# Fitting a nanobody to a TerB family protein

A surface that mixes carboxylates with nonpolar side chains poses a chemical problem. Covering the nonpolar groups is favorable, but it can strip water from the neighboring charges, which then need other partners. The target here, a TerB family tellurite resistance protein from Pedobacter, presents such a surface to a nanobody (VHH). All structures and binding effects described are computed, and none of these binders has been made or assayed.

Target sequence: MLRRDLLTAEIKKLAEALARILHLKTEGKTEEADQKLLDLLQIEYNLTDADLQVMDETEFSAFLKASAFPAEKLDVLSQILYSIFDPAHSTPKNKSLAIKLGQTYQLLITEHRTINMINLDREDVVKKYLSTNS

Starting nanobody: QVQLVESGGGLVQAGGSLRLSCAASGITLSNYTMAWYRQDPGKQRALVARILINGMTFYDDSVKGRFTISRDNAKNTVHLQMNSLKPEDTAVYYCNAVSSNGVAEYWGQGTQVTVSS

Backbone model:
Amino acid sequence: MLRRDLLTAEIKKLAEALARILHLKTEGKTEEADQKLLDLLQIEYNLTDADLQVMDETEFSAFLKASAFPAEKLDVLSQILYSIFDPAHSTPKNKSLAIKLGQTYQLLITEHRTINMINLDREDVVKKYLSTNS
Amino acid sequence: QVQLVESGGGLVQAGGSLRLSCAASGITLSNYTMAWYRQDPGKQRALVARILINGMTFYDDSVKGRFTISRDNAKNTVHLQMNSLKPEDTAVYYCNAVSSNGVAEYWGQGTQVTVSS
Repeated sequence: MLRRDLLTAEIKKLAEALARILHLKTEGKTEEADQKLLDLLQIEYNLTDADLQVMDETEFSAFLKASAFPAEKLDVLSQILYSIFDPAHSTPKNKSLAIKLGQTYQLLITEHRTINMINLDREDVVKKYLSTNS
Repeated sequence: QVQLVESGGGLVQAGGSLRLSCAASGITLSNYTMAWYRQDPGKQRALVARILINGMTFYDDSVKGRFTISRDNAKNTVHLQMNSLKPEDTAVYYCNAVSSNGVAEYWGQGTQVTVSS
């Protein structure tokens, strides 16, 4: 049985790995950062880029339900997806990410009662994107 | 040259079973997200079943519990076991492969499944 302390330590390591990757973006190393974000999805969430791209809204909902991520890990997933998401561009891939982000935020709010200002702001960006780029 | 070839279709009576196979050449299927789609006349292709690279499977509600998608890495094939077939399952079935980075997508030519009452 995984202890709560071990889970918290694992989430902390994940968040630190994400922070290091996002720092690459601030240095202009966007391609390297994006690849490392995809690697992180595969390692920590068992999602390849292909798996993420091919799942429709119903499939992604089923994936989240079956995976049963703790709230903290699901929150980090939302951060990874938001980092890949580009609200300035209207592409099918970006629209698919926006839909999946919306599903992730809804799950955090409704099932895990996780509400914070950063996620509320990001969810508003996603909702505006979808209303404009539908 | 990448090629996906479906086999195993045919005519079967309601309640019967078929096993569809998708054999690949030119690619290693274990590195691909694989799916079976069906096409009814005048309609777009619809997802029947998907198996992700991570091994997770998804099914359309109409086939859940009756159909099973699986991989055979040794034979470089993907299968759809179709049990308890109904006349509504009559369609052309297509194998679909998407590469791990999502860039390459391949389709087979399709195999006809006909279920008579």

Numbering runs sequentially along each chain and follows no antibody scheme. The site spans helices and loops, with the target's Asp49, Asp51 and Glu59 interspersed among Ala50, Val54, Met55 and Phe63. The nanobody meets it mainly through CDR2, the second of its three binding loops. Every edit is in the nanobody, and each mutant is compared with the parent, meaning the best design so far.

## Phenylalanine in place of Leu52, glutamine in place of Asn101

Together these edits are predicted to boost binding. In CDR2, Leu52 rests against the target's Asp51 and Met55, and the larger phenyl ring keeps both contacts while reaching Val54 and Glu59. Position 101, in CDR3, only grazes the target with either amide. The binder's Arg50 gives up a hydrogen bond to the target backbone, while its Asn54 gains a backbone hydrogen bond to target Asp51. The ring is the likelier source of the gain, though neither edit is isolated. Both are carried forward.

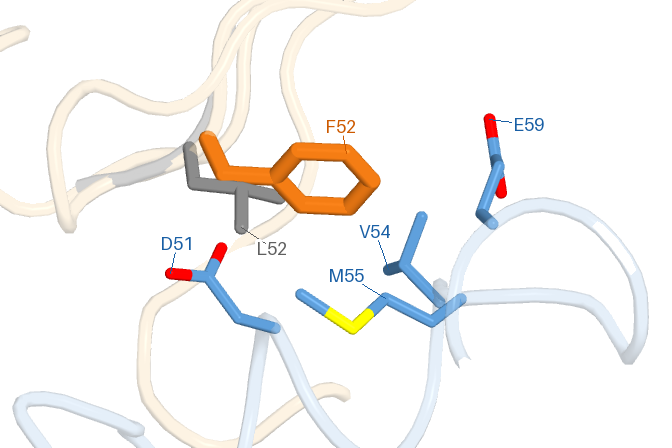
Phenylalanine in place of Leu52, with the old side chain gray, the new one orange, and target Asp51, Val54, Met55 and Glu59 blue. Throughout, dashed lines are the polar contacts of just the one model drawn; only those that persist from model to model count as bonds in the text.

## Isoleucine in place of Arg50, glycine in place of Phe52

The predicted effect is strongly negative. In the parent, Arg50 of CDR2 lies against target Val54 and forms a salt bridge with target Glu59. Isoleucine cannot pair with that charge, and glycine removes the ring at 52 entirely. No reliable binding arrangement emerges, and either loss could be responsible.

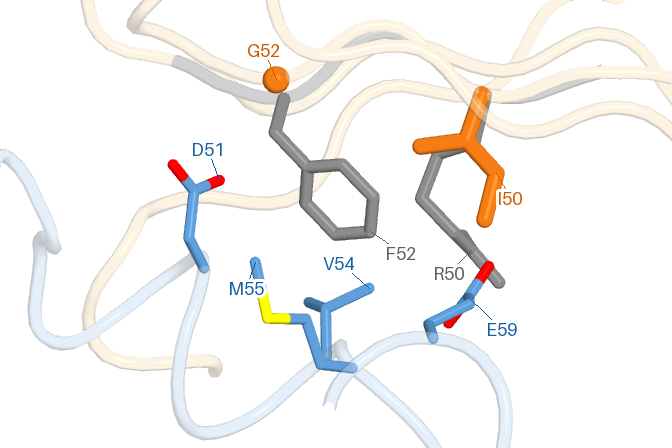
Isoleucine in place of Arg50 and glycine in place of Phe52, overlaid on the parent's pose beside target Asp51, Val54, Met55 and Glu59.

## Histidine in place of Phe52

This edit is predicted to diminish binding sharply, and the mutant cannot be placed on the target with confidence. Histidine is aromatic, but it is smaller and more polar than phenylalanine. It probably makes a poorer cover for the target's Val54 and Met55 and costs more to remove from water.

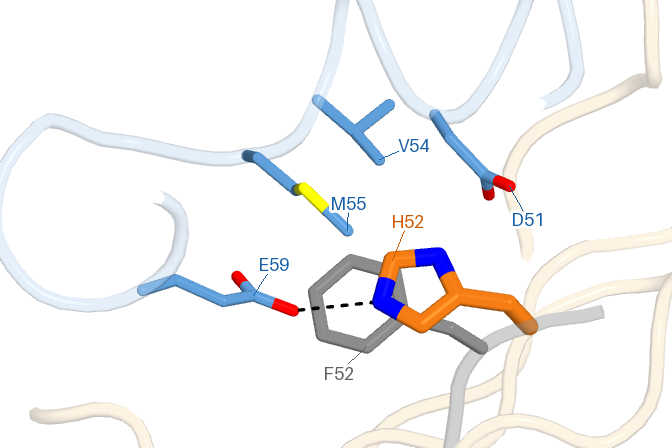
Histidine in place of Phe52, with target Asp51, Val54, Met55 and Glu59.

## Tyrosine in place of Thr33

Tyrosine has a large negative predicted effect. Thr33, in CDR1, forms a hydrogen bond with target Asp51. Tyrosine also offers a hydroxyl, but at the far end of a rigid ring that may not fit here. Crowding remains an inference, since the mutant yields no dependable pose.

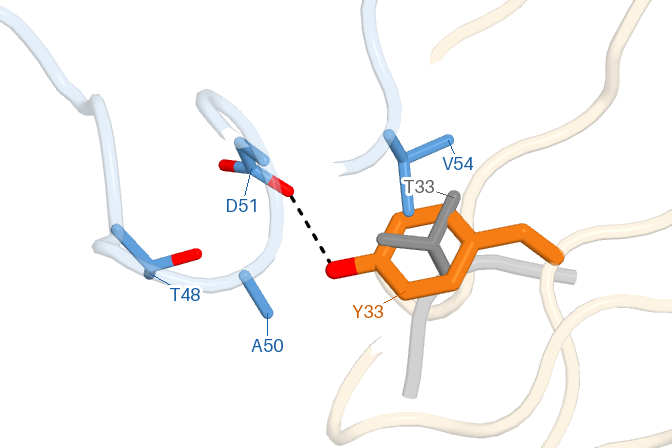
Tyrosine in place of Thr33, near target Thr48, Ala50, Asp51 and Val54.

## Valine in place of Thr33

Valine is predicted to boost binding. It has nearly the shape of threonine, with a methyl where the hydroxyl was. The hydrogen bond to target Asp51 gives way to packing against target Ala50 and Val54, and the binder's Asn54, Met56 and Ser100 also gain contacts.

A hydrogen bond at an interface must repay the cost of taking both partners out of water, and here a small nonpolar contact appears to be worth more. Val33 becomes part of the parent.

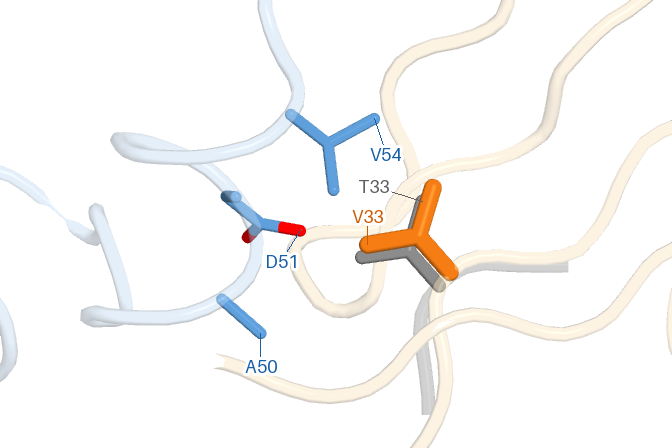
Valine in place of Thr33, beside target Ala50, Asp51 and Val54.

## Asparagine in place of Arg50, valine in place of Ile53

The pair is predicted to diminish binding greatly. Asn50 makes a hydrogen bond to target Glu59 but lacks arginine's salt bridge and its packing against target Val54 and Glu59. The binder's Met56 and Phe58 lose contacts too. Val53 preserves isoleucine's contact with target Thr48 and its backbone hydrogen bond to target Asp51, so suspicion falls mainly on position 50, although the edits are not separated.

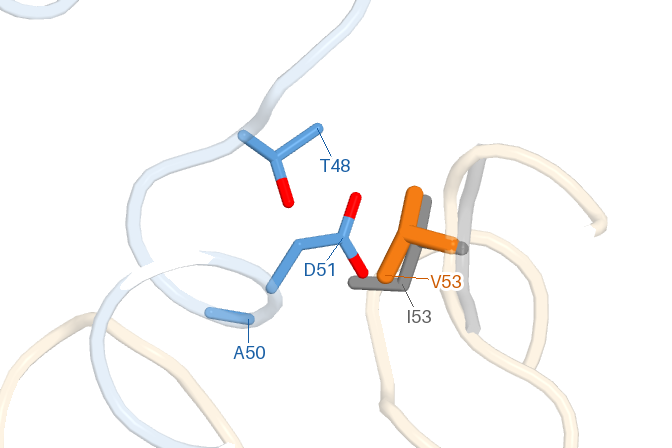
Valine in place of Ile53, with target Thr48, Ala50 and Asp51.

## Tyrosine in place of Val33, asparagine in place of Phe58

Here the predicted effect is heavily negative, and no trustworthy complex is found. Tyrosine again brings bulk to position 33, where valine fits against target Ala50 and Val54. Asparagine removes a CDR2 ring that lies on target Thr58 and Glu59. Because tyrosine at 33 is already damaging alone, this mutant says little about position 58.

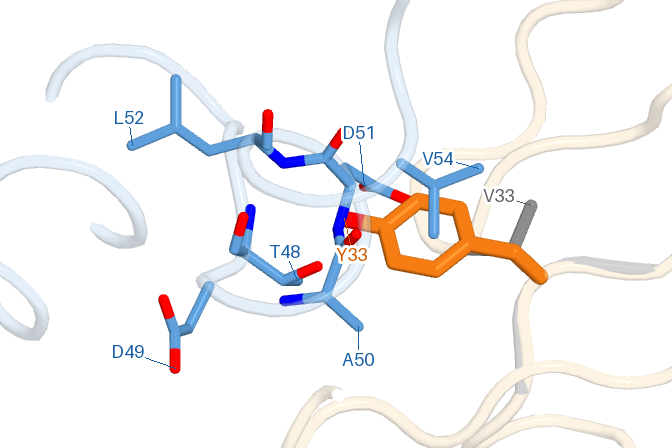
Tyrosine in place of Val33, superimposed on the parent's pose with target Thr48, Asp49, Ala50, Asp51, Leu52 and Val54.

## Tyrosine in place of Phe52, glycine in place of Ser100

These edits are predicted to diminish binding severely. Tyr52 forms a hydrogen bond to target Glu59 but no longer packs against that residue or target Val54. In CDR3, Ser100 sits against target Asp49 and Ala50, whereas glycine only brushes the surface. Packing thins in two places, and this mutant alone cannot apportion the cost.

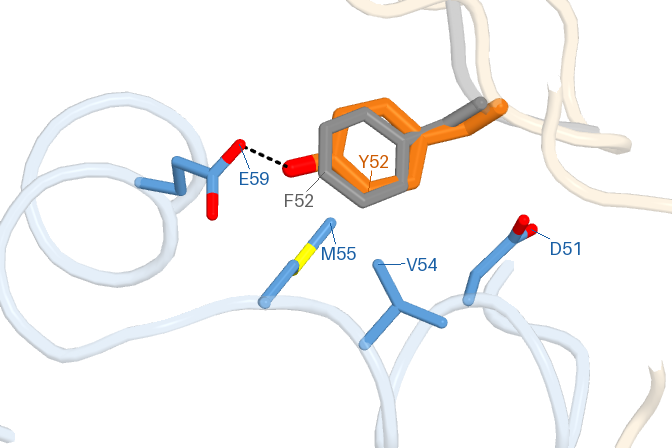
Tyrosine in place of Phe52, among target Asp51, Val54, Met55 and Glu59.

## Aspartate in place of Phe52

A strongly negative effect is predicted, with no credible pose for the mutant. The parent's ring touches the target's Asp51 and Glu59 as well as its Val54 and Met55. A short carboxylate in that spot would be expected to repel the two acids and leave the nonpolar pair poorly covered.

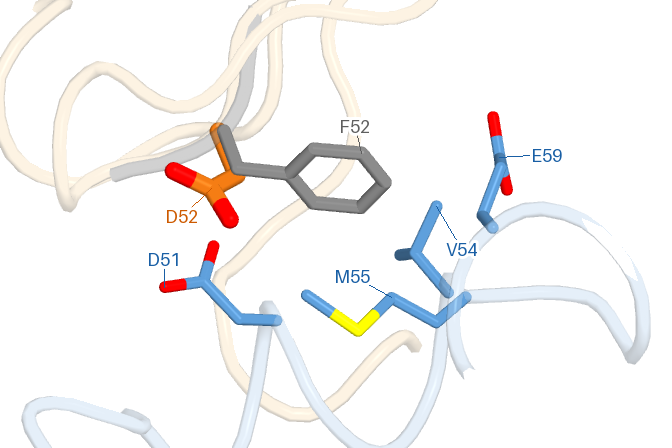
Aspartate in place of Phe52, set onto the parent's pose beside target Asp51, Val54, Met55 and Glu59.

## Phenylalanine in place of Arg50, tyrosine in place of Gln101

This combination is predicted to diminish binding by a wide margin. Phenylalanine cannot reproduce the salt bridge from Arg50 to target Glu59, and tyrosine adds bulk where Gln101 only skims target Asp49 and Gln53. The lost charge is a plausible cause, but the mutant's placement is too uncertain to rule out a role for the tyrosine.

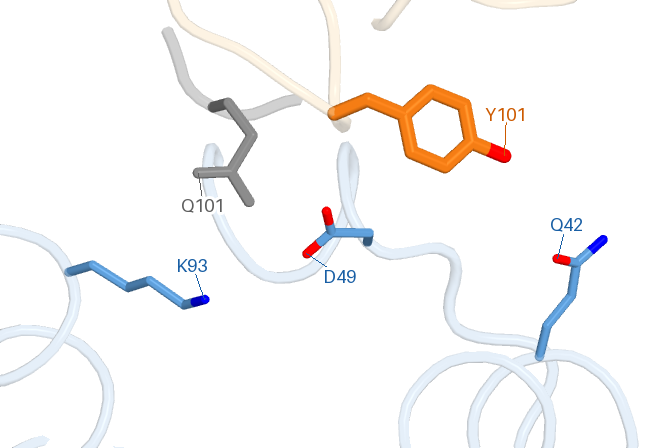
Tyrosine in place of Gln101, overlaid on the parent's pose with target Gln42, Asp49 and Lys93.

## Phenylalanine in place of Ile53

The predicted effect is large and negative. Like isoleucine, Phe53 touches target Thr48 and keeps the backbone hydrogen bond to target Asp51. Elsewhere, the binder's Arg50 and Met56 lose their packing against target Glu59, and its Ser100 trades contact with target Asp49 for a backbone hydrogen bond to target Ala50. The ring may shift how the nanobody sits, but the local contacts do not explain so large a loss.

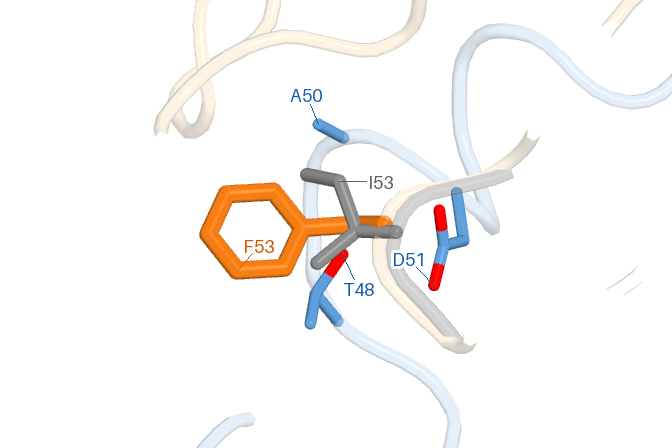
Phenylalanine in place of Ile53, next to target Thr48, Ala50 and Asp51.

## Methionine in place of Phe52, isoleucine in place of Asn54

The two edits are predicted to diminish binding substantially. Met52 retains three of the ring's contacts but misses target Glu59. Ile54 reaches target Phe63 at the price of asparagine's hydrogen bond to the backbone of target Asn46. The binder's Met56 and Phe58 lose packing, while its Val33 and Ser100 make small gains. Either the flexible chain at 52 or the missing amide at 54 could loosen CDR2.

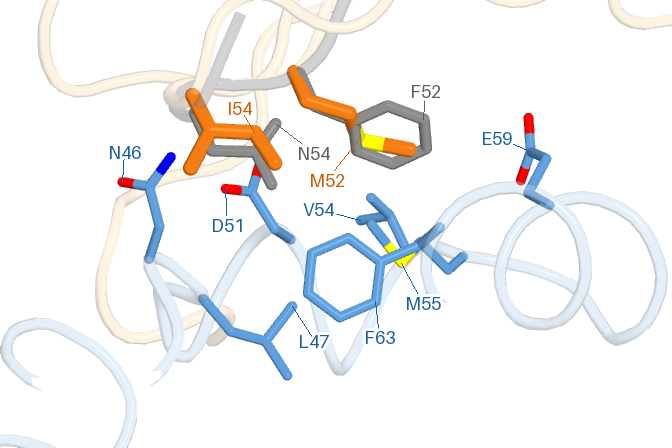
Methionine in place of Phe52 and isoleucine in place of Asn54, with target Asn46, Leu47, Asp51, Val54, Met55, Glu59 and Phe63.

## Tyrosine in place of Phe52

On its own, this edit has a strongly negative predicted effect. Tyr52 again gains a hydrogen bond to target Glu59 while losing packing against target Val54 and Glu59, so the damage does not require glycine at 100. Accommodating the hydroxyl probably displaces the ring. As at position 33, a nonpolar fit seems to outweigh a hydrogen bond to a carboxylate.

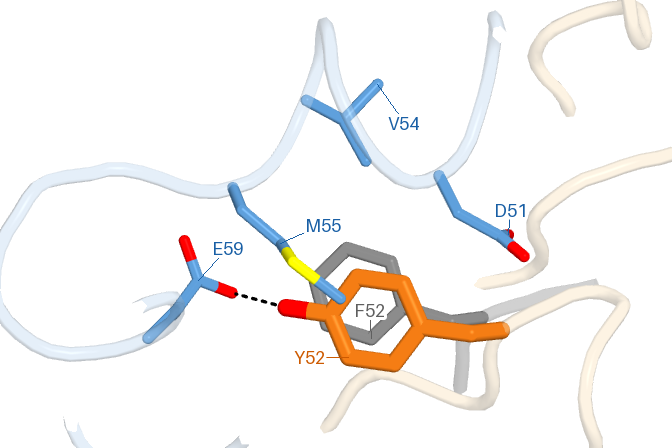
Tyrosine in place of Phe52, shown against target Asp51, Val54, Met55 and Glu59.

## Proline in place of Gly102

Proline is predicted to boost binding. Neither residue at this CDR3 position makes lasting contact with the target, but its neighbors change. Ser100 gains hydrogen bonds to target Asp49 and the backbone of target Ala50, and Gln101 gains one to target Gln35.

Glycine permits many backbone conformations and proline few, so the edit plausibly holds the loop in a shape that presents these polar groups. Pro102 is carried forward.

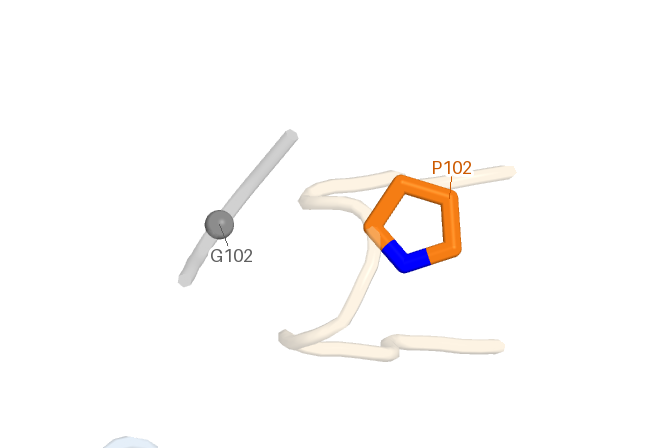
Proline in place of Gly102, with the previous binder laid onto the new pose and no target residue near enough to draw.

## Threonine in place of both Ile53 and Asn54

The predicted effect is negative. Both threonines form hydrogen bonds to target Asp51, and Thr53 adds one to target Thr48. In exchange, the mutant loses isoleucine's packing against that threonine and asparagine's bond to the backbone of target Asn46. The new polar contacts apparently fail to compensate, though the share of each edit is unknown.

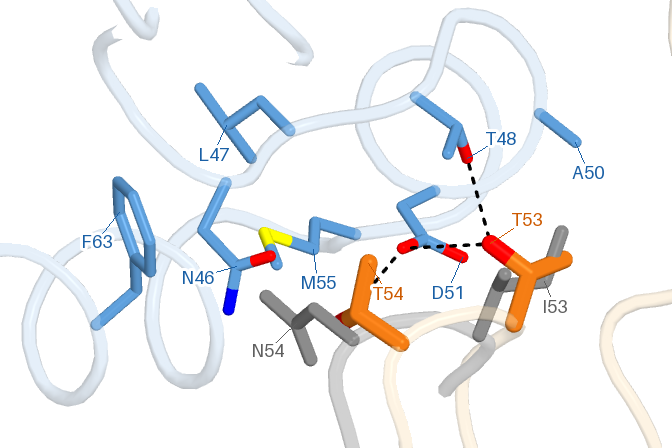
Threonine in place of Ile53 and Asn54, with target Asn46, Leu47, Thr48, Ala50, Asp51, Met55 and Phe63.

## Threonine in place of Ser100

Predicted binding is essentially unchanged. Threonine keeps serine's hydrogen bonds to target Asp49 and the backbone of target Ala50, while its packing shifts from the target's Asp49 toward Gln53. The shared hydroxyl seems to be what matters, and the parent retains serine.

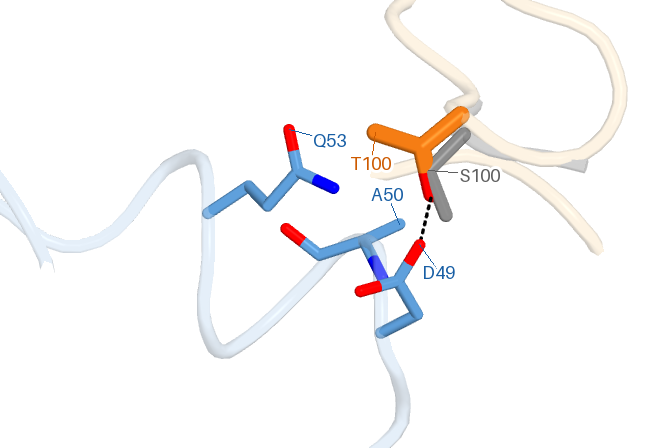
Threonine in place of Ser100, beside target Asp49, Ala50 and Gln53.

## Isoleucine in place of Ser99

This edit is predicted to be about neutral. Either side chain at this CDR3 position makes only glancing contact with target Ala50, so the added hydrocarbon probably has little to cover. A new contact between binder Gln101 and target Asp49 brings no evident benefit, and Ser99 stays.

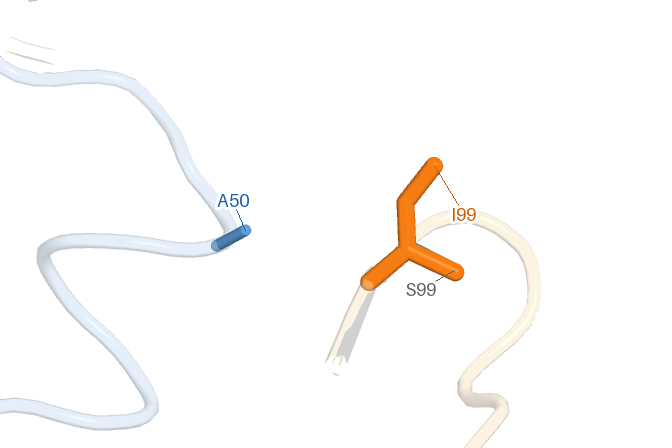
Isoleucine in place of Ser99, near target Ala50.

## The final design and what the site asks of a binder

The best design has valine in place of Thr33, phenylalanine in place of Leu52, glutamine in place of Asn101 and proline in place of Gly102. Together they are predicted to boost binding greatly over the starting nanobody, and the interface is modelled with confidence.

Final nanobody: QVQLVESGGGLVQAGGSLRLSCAASGITLSNYVMAWYRQDPGKQRALVARIFINGMTFYDDSVKGRFTISRDNAKNTVHLQMNSLKPEDTAVYYCNAVSSQPVAEYWGQGTQVTVSS

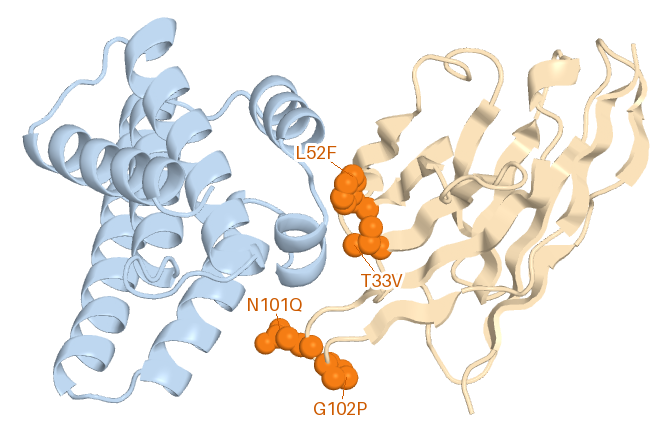
The whole final complex, with the target pale blue, the binder pale orange and the side chains that differ from the start as orange spheres.

The predictions favor a closely fitted nonpolar cover over the target's Ala50, Val54 and Met55, supplied by the binder's Val33, Phe52 and Val98 and flanked by its Met56 and Phe58. Position 33 does best small and nonpolar, position 52 with a plain phenyl ring, and position 53 with a branched aliphatic side chain such as isoleucine.

Around that cover, the favored design supplies specific polar partners. Arg50 pairs with target Glu59, and Asn54 bonds to the backbone of target Asn46. Every mutant lacking either fares worse, although neither is edited alone. The CDR2 backbone satisfies target Asp51. In CDR3, a small hydroxyl side chain at 100 and glutamine at 101 engage target Asp49 and Gln35, apparently helped by proline at 102.

The predictions argue against bulky rings at 33 or 53, polar or acidic groups at 52, and giving up the positive charge at 50. At this site, they consistently disfavor a hydrogen bond gained at the expense of good packing.